# Reshaping a nanobody against ATP synthase subunit epsilon

The target is bacterial F0F1 ATP synthase subunit epsilon: MLLKLKIADKKKLIFEGETDFCELPAQSGIEGVMPKHVNFISNLVKGLIKYKTDGTIKEIEVLSGGFAEVSNDNVNILLDS

The starting nanobody, numbered sequentially along its chain: QLQLQESGPGLVKPSETLSLTCTVSGGSVSSSGYVWGWIRQPPGKGLEWIGHIFNEDFTTYNPSLENRVTISVDTSKNQFSLKLSSVTAADTAVYYCARGPYSGFVSHSFDVRGQGTLVTVSS

The two are predicted to dock like this:
């Protein structure tokens, strides 16, 4: 089971691919996301997006904020900068 | 039913490493979809999340402690552990191991917790 993860900012696509799971710096706290996650929408705060793909853990820094939507095993993230 | 039990020394000298082990019974530390974590409660204070490990190698630590914390899993013994280096009196607390589902707020989503063990940092 895999998530479809897409991370972009206003200028470019940063990552698009499949991930086993990811961890988001959501407004209410660190949000862990796996396949079959309930629908979830949150602002992102300064912190790290962490995800595992092809057996490797990757990190993308959220510098000033962003927005995440989780639905139907899709994780769509738009970073403010 | 799943049970967690903390073990380790109750007294640690300043500057040394606090080392605790959580033994998992009635389930497996390798069960998919769960985080295994440590929390603590200093005397007279609220609960503080220390960190967690997911999928045996995906660790996340409280930023205030992250330079001093290591959490690891030993699947052969069905255990996970905490090491906290360079302790001071401020690290005196009741320490709990815990499990929670990975989906959701990690620091507030633990659904099973051990009884806790007091660790005192003193000369």
């Amino acid at each position: 089971m895999l998530l479809k993860l897409k991370i972009a900012d206003k200028k470019k696509l940063i990552f698009e691919g499949e991930t086993d799971f990811c961890e988001l710096p959501a407004q209410s706290g660190i949000e862990g996301v796996m396949p079959k996650h309930v629908n979830f929408i949150s602002n992102l705060v300064k912190g790290l997006i962490k995800y595992k793909t092809d057996g490797t853990i990757k990190e993308i820094e959220v510098l000033s904020g962003g927005f995440a939507e989780v639905s139907n095993d899709n994780v769509n993230i738009l970073l403010d900068s | 039913q799943l049970q967690l039990q903390e073990s380790g020394p109750g007294l640690v000298k300043p500057s040394e490493t606090l080392s605790l082990t959580c033994t998992v019974s009635g389930g497996s530390v390798s069960s998919s979809g769960y985080v295994w974590g440590w929390i603590r409660q200093p005397p007279g204070k609220g609960l503080e999340w220390i960190g967690h490990i997911f999928n045996e190698d995906f660790t996340t630590y409280n930023p205030s402690l992250e330079n001093r914390v290591t959490i690891s899993v030993d699947t052969s013994k069905n255990q996970f552990s905490l090491k906290l280096s360079s302790v001071t009196a401020a690290d005196t607390a009741v320490y709990y191991c815990a499990r929670g589902p990975y989906s959701g707020f990690v620091s507030h989503s633990f659904d099973v917790r051990g009884q806790g063990t007091l660790v005192t940092v003193s000369s």

Every structure here is computed, and every effect on binding reflects a calculated score rather than an experiment.

## Mutant 1: S103->Q and F105->N

Q: What do two amide side chains, S103->Q and F105->N, do in the binder's CDR3 loop?

A: They are expected to enhance affinity, and this becomes the working design. The starting nanobody has no reliable placement, whereas Q103 now rests against target H37 and N105 hydrogen-bonds to the backbone of target S28. Either replacement could be responsible.

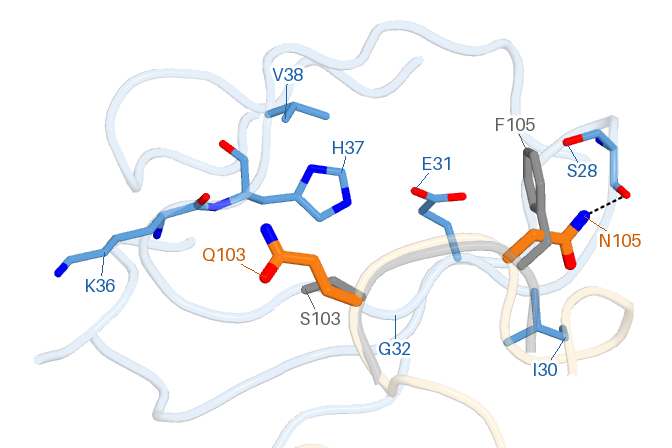
S103->Q and F105->N near target S28 and H37, with old side chains gray, new ones orange and target residues blue. Only one of the repeated predictions is pictured each time, with dashes for its possible hydrogen bonds; a bond that most other predictions lack is treated as absent in the text.

## Mutant 2: N55->Y and T60->Q

Q: How does CDR2 respond to the larger side chains of N55->Y and T60->Q?

A: The mutant is far inferior by the score. Previously N55 lies against target F21 and T60 hydrogen-bonds to target E23; now no dependable complex emerges. Crowding at either position is plausible.

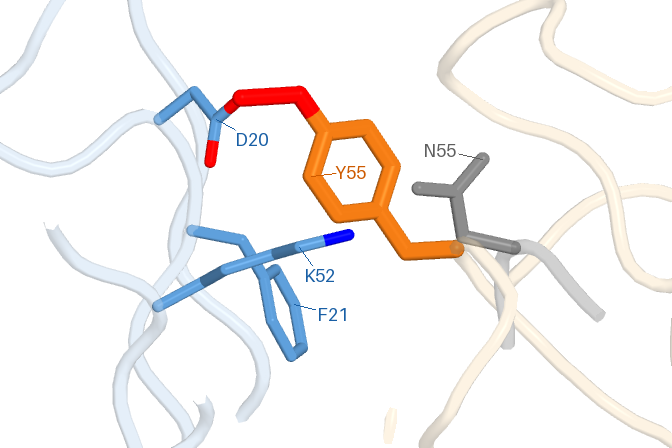
N55->Y near target F21 and K52.

## Mutant 3: N55->W and G104->A

Q: What about N55->W in CDR2 with G104->A in CDR3?

A: The pair is expected to reduce affinity. W55 gives up asparagine's contact with target F21 and only grazes target K52. A104 keeps glycine's backbone hydrogen bond to target G32, so suspicion falls on the tryptophan, though neither replacement is isolated.

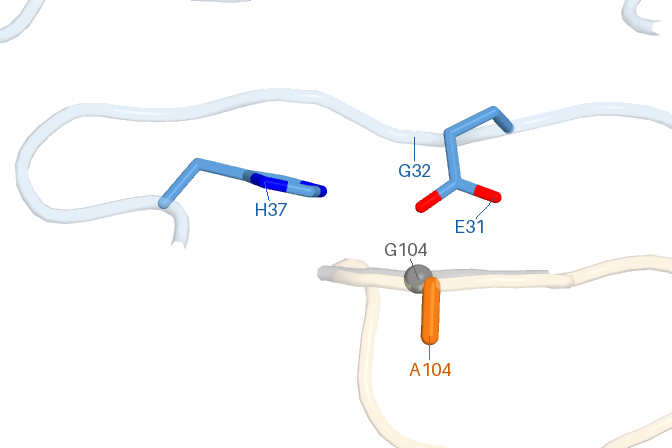
G104->A near target E31, G32 and H37.

## Mutant 4: Q103->D and G104->L

Q: Suppose CDR3 takes an acid and a leucine, Q103->D and G104->L?

A: Expected affinity is sharply reduced. Q103's packing against target H37 and G104's backbone bond to target G32 give way to an uncertain placement. Leucine may be too large where two backbones meet, or the new charge may be unwelcome.

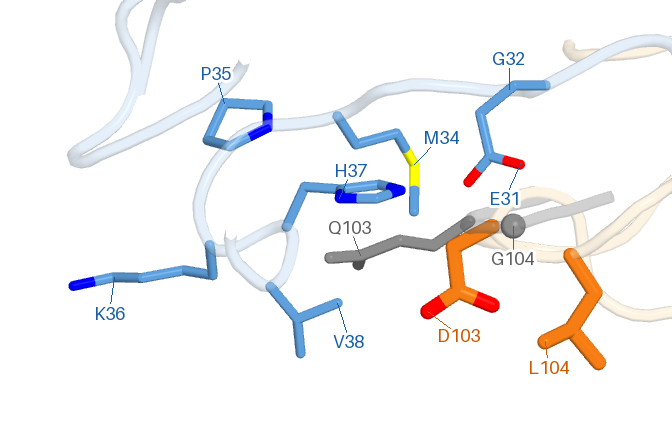
Q103->D and G104->L near target G32 and H37.

## Mutant 5: F54->I and S107->G

Q: What follows from shrinking two side chains, F54->I in CDR2 and S107->G in CDR3?

A: By the score, the result is inferior. F54 reaches target F21 and M34, but I54 reaches only F21. G107 loses serine's packing and hydrogen bond with target I30. A new bond from Q103 to the backbone of target M34 apparently cannot compensate.

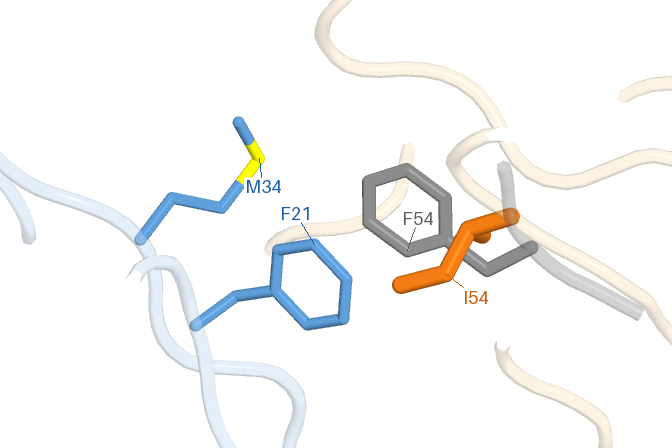
F54->I beside target F21 and M34.

## Mutant 6: N55->D and E56->D

Q: How do neighboring aspartates, N55->D and E56->D, fare in CDR2?

A: They are superior by the score, and both enter the working design. D55 keeps asparagine's contact with target F21 and adds a salt bridge to the positively charged target K52, which binder F58 now also touches. Position 56 has no lasting contact either way, and S107 lets go of target I30. Charge pairing may help, but its share is unresolved.

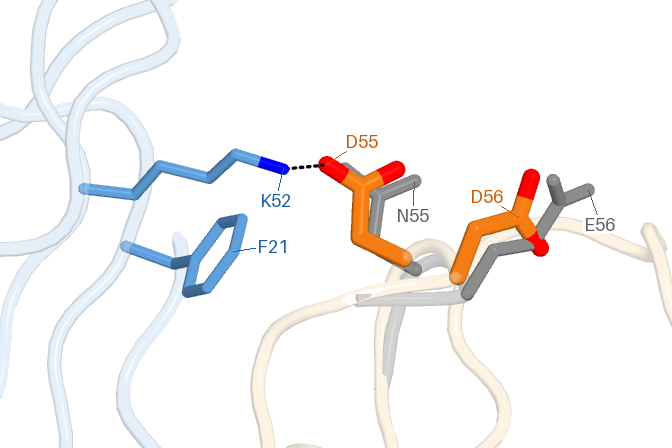
N55->D and E56->D near target F21 and K52.

## Mutant 7: G33->S and V106->T

Q: What if G33->S in CDR1 and V106->T in CDR3 each introduce a hydroxyl?

A: This is expected to reduce affinity. Binder position 33 loses its faint touch on target M34. T106 keeps valine's backbone bond to target I30 but trades packing there for another hydrogen bond, suggesting that this isoleucine prefers a nonpolar neighbor.

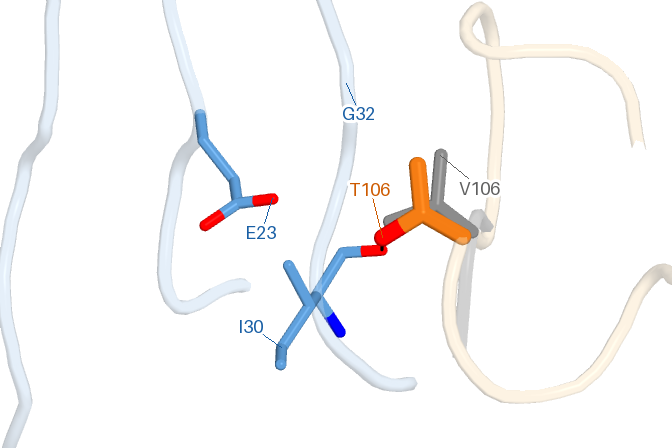
V106->T near target E23, I30 and G32.

## Mutant 8: H52->L and Q103->I

Q: And if two polar residues turn hydrophobic, H52->L in CDR2 and Q103->I in CDR3?

A: The score rates this far inferior. In the working design, H52 hydrogen-bonds to target E23 and Q103 meets target H37; the mutant has no convincing placement. Leucine cannot supply histidine's hydrogen bond, which may be part of the cost.

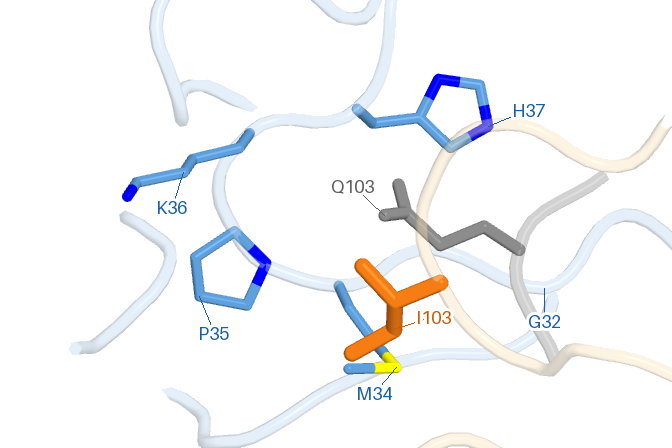
Q103->I laid onto the earlier design's pose, near target M34 and H37.

## Mutant 9: Y102->F

Q: What does removing one hydroxyl from CDR3, Y102->F, do?

A: It is expected to enhance affinity greatly, and F102 joins the working design. Y102 contacts target F21, G32 and M34 and hydrogen-bonds to target E23 and the C22 backbone. F102 forfeits both bonds but extends the packing to target E23 and V33, while binder T60 loses a bond to target K50. Burying the hydroxyl probably costs more than its bonds repay.

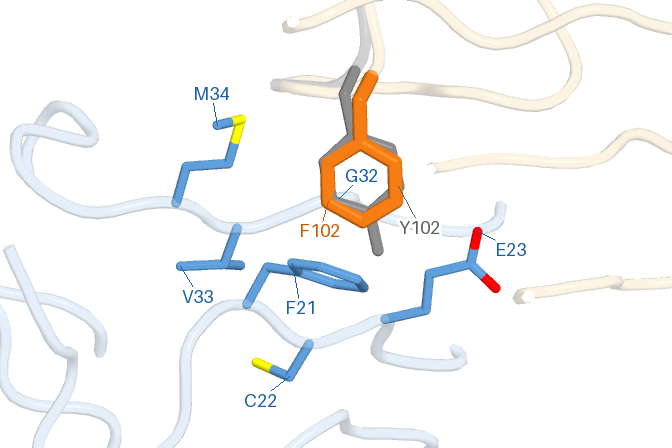
Y102->F among target F21, C22, E23, G32, V33 and M34.

## Mutant 10: D55->E

Q: Does lengthening a CDR2 acid by one carbon, D55->E, matter?

A: The score is essentially unchanged, so D55 stays. E55 loses the salt bridge to target K52 and merely brushes target F21. That bridge therefore seems dispensable, a warning against crediting it for mutant 6.

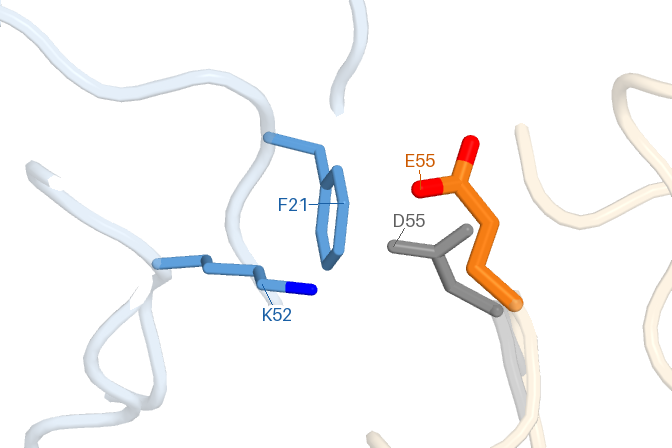
D55->E near target F21 and K52.

## Mutant 11: S107->Y

Q: What happens when S107->Y puts another aromatic ring into CDR3?

A: A large reduction in affinity is expected. In the current working design S107 again sits against target I30, but with tyrosine the binder cannot be reliably placed. The ring probably needs more room than this spot offers.

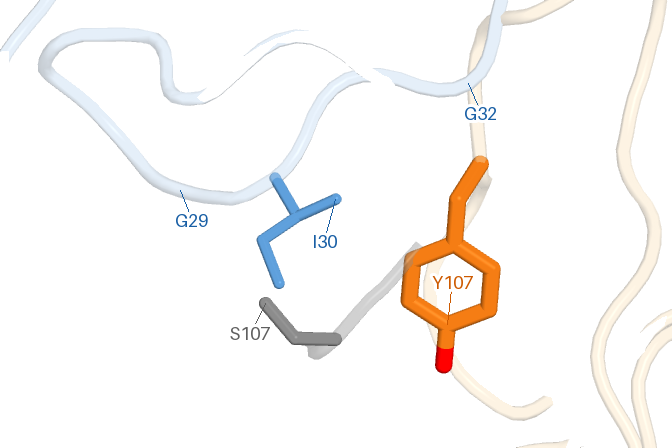
S107->Y laid onto the earlier design's pose, near target G29, I30 and G32.

## Mutant 12: F58->Y

Q: How about adding a hydroxyl to a CDR2 ring, F58->Y?

A: This is far inferior by the score. F58 nestles among target F21, E23, K50, Y51, K52 and I57. Y58 loses target Y51 and K52, although it and binder T60 each gain a hydrogen bond to target K50. As at position 102, snug packing appears to outweigh extra hydrogen bonds.

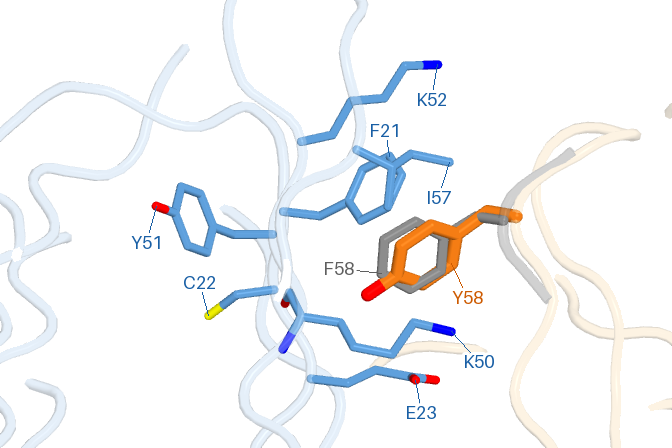
F58->Y among target F21, E23, K50, Y51, K52 and I57.

## Mutant 13: N105->H

Q: What comes of exchanging an amide for an imidazole in CDR3, N105->H?

A: Predicted affinity stays about level, and N105 is kept. Asparagine's hydrogen bond to the backbone of target S28 gives way to histidine packing against that residue. Either contact seems to serve.

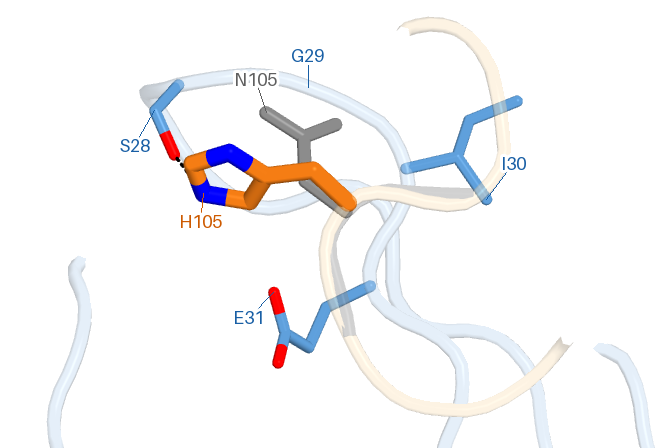
N105->H near target S28, G29 and I30.

## Mutant 14: D55->G and F102->Y

Q: Suppose D55->G in CDR2 accompanies the return of tyrosine to CDR3, F102->Y?

A: Together they are expected to reduce affinity greatly. G55 loses target F21 and K52, and binder F58 also slips off K52. Y102 retains the ring's contacts and bonds to the target C22 backbone, while Q103 gains contacts with target M34 and P35. Mutant 9 implicates the hydroxyl, though glycine may add to the loss.

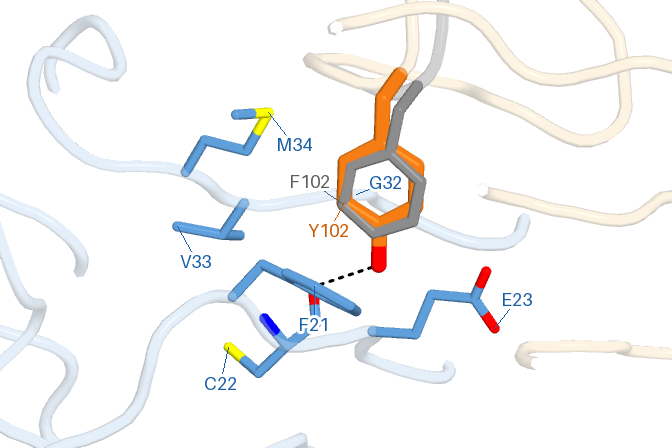
F102->Y near target F21, C22, E23 and M34.

## Mutant 15: T60->R and F102->I

Q: Where do T60->R in CDR2 and F102->I in CDR3 leave the design?

A: They leave it far inferior by the score, without a trustworthy pose. Arginine might seem a natural partner for target E23, but it is much longer than the threonine bonded there. Isoleucine may also cover less of the target patch around F21 and M34 than F102 does.

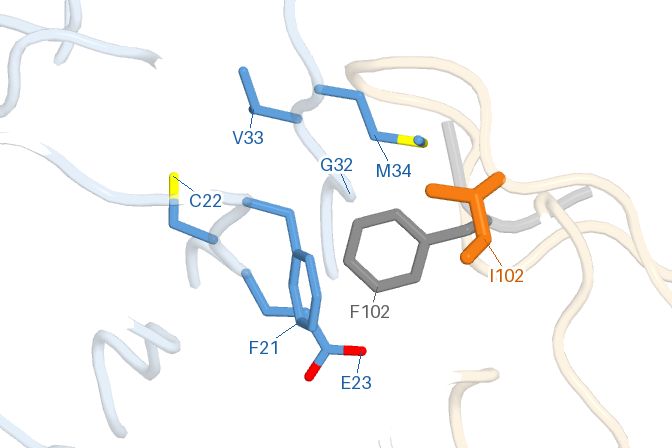
F102->I laid onto the earlier design's pose, near target F21, G32 and M34.

## Mutant 16: F102->R and S107->V

Q: How does CDR3 take F102->R together with S107->V?

A: Expected affinity drops steeply. With F102's broad packing and S107's contact with target I30 both altered, no clear binding arrangement emerges. A charge may suit the ring's largely nonpolar site poorly, though valine's part is unknown.

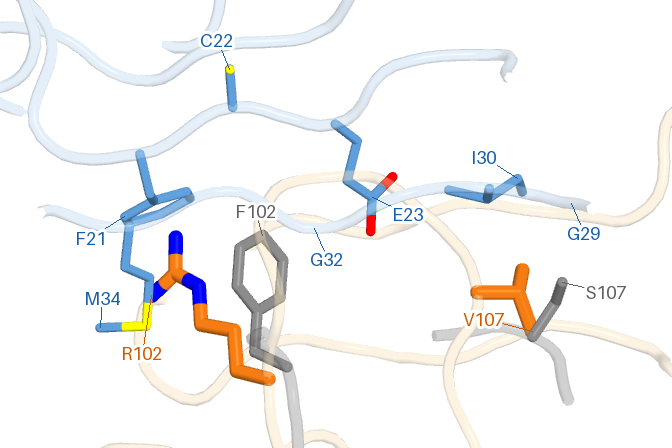
F102->R and S107->V laid onto the earlier design's pose, near target F21, I30 and M34.

## Mutant 17: D57->W and F102->S

Q: What if CDR2 gains a ring through D57->W while CDR3 sheds one through F102->S?

A: The mutant is inferior by the score. S102 only skims the patch that F102 fills, and D55 leaves target F21. W57 trades a salt bridge with target K52 for packing on target K52, G55, T56 and I57. That packing, with new hydrogen bonds from binder T60, Q103 and S107, may cushion the loss.

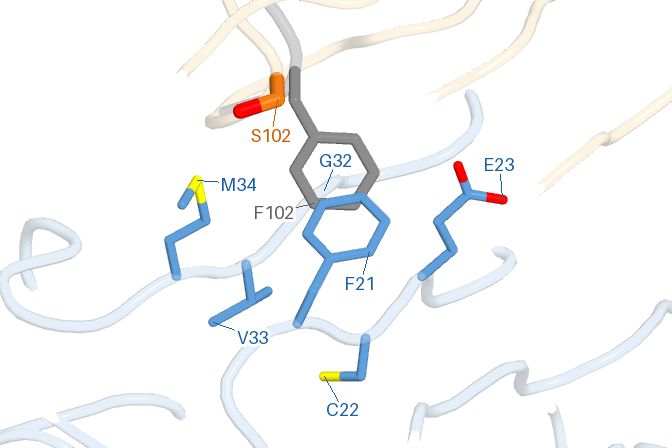
F102->S near target F21, G32, V33 and M34.

## What this target wants from a binder

The best design is mutant 9, carrying N55->D, E56->D, Y102->F, S103->Q and F105->N. It is far superior to the start by the score, and its interface is confidently predicted.

Its sequence: QLQLQESGPGLVKPSETLSLTCTVSGGSVSSSGYVWGWIRQPPGKGLEWIGHIFDDDFTTYNPSLENRVTISVDTSKNQFSLKLSSVTAADTAVYYCARGPFQGNVSHSFDVRGQGTLVTVSS

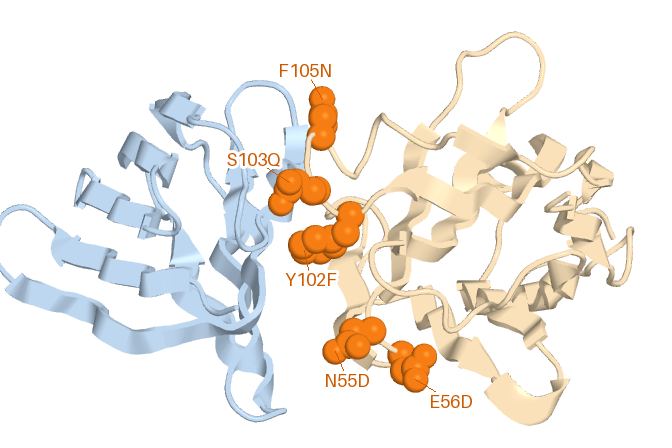
The final complex, with the target pale blue, the binder pale orange and side chains that differ from the start as orange spheres.

The predictions most clearly favor phenylalanine at binder positions 58 and 102, both against target F21 and E23, with binder F54 packing nearby. They also favor keeping H52 and T60 as hydrogen-bond partners for target E23. Acids at binder positions 55 and 57 face target K52, although the salt bridge from 55 appears optional.

In CDR3, the favored pattern is glycine at 104 and nonpolar valine at 106, pairing backbone to backbone with target G32 and I30. Glutamine at 103, asparagine or histidine at 105 and a small serine at 107 complete it.

The predictions argue against tyrosine at 58, 102 or 107 and, less certainly because the replacements come in pairs, against bulk at 55, 60 or 104 and nonaromatic residues at 102. On this surface, they tend to favor close packing over an additional hydrogen bond.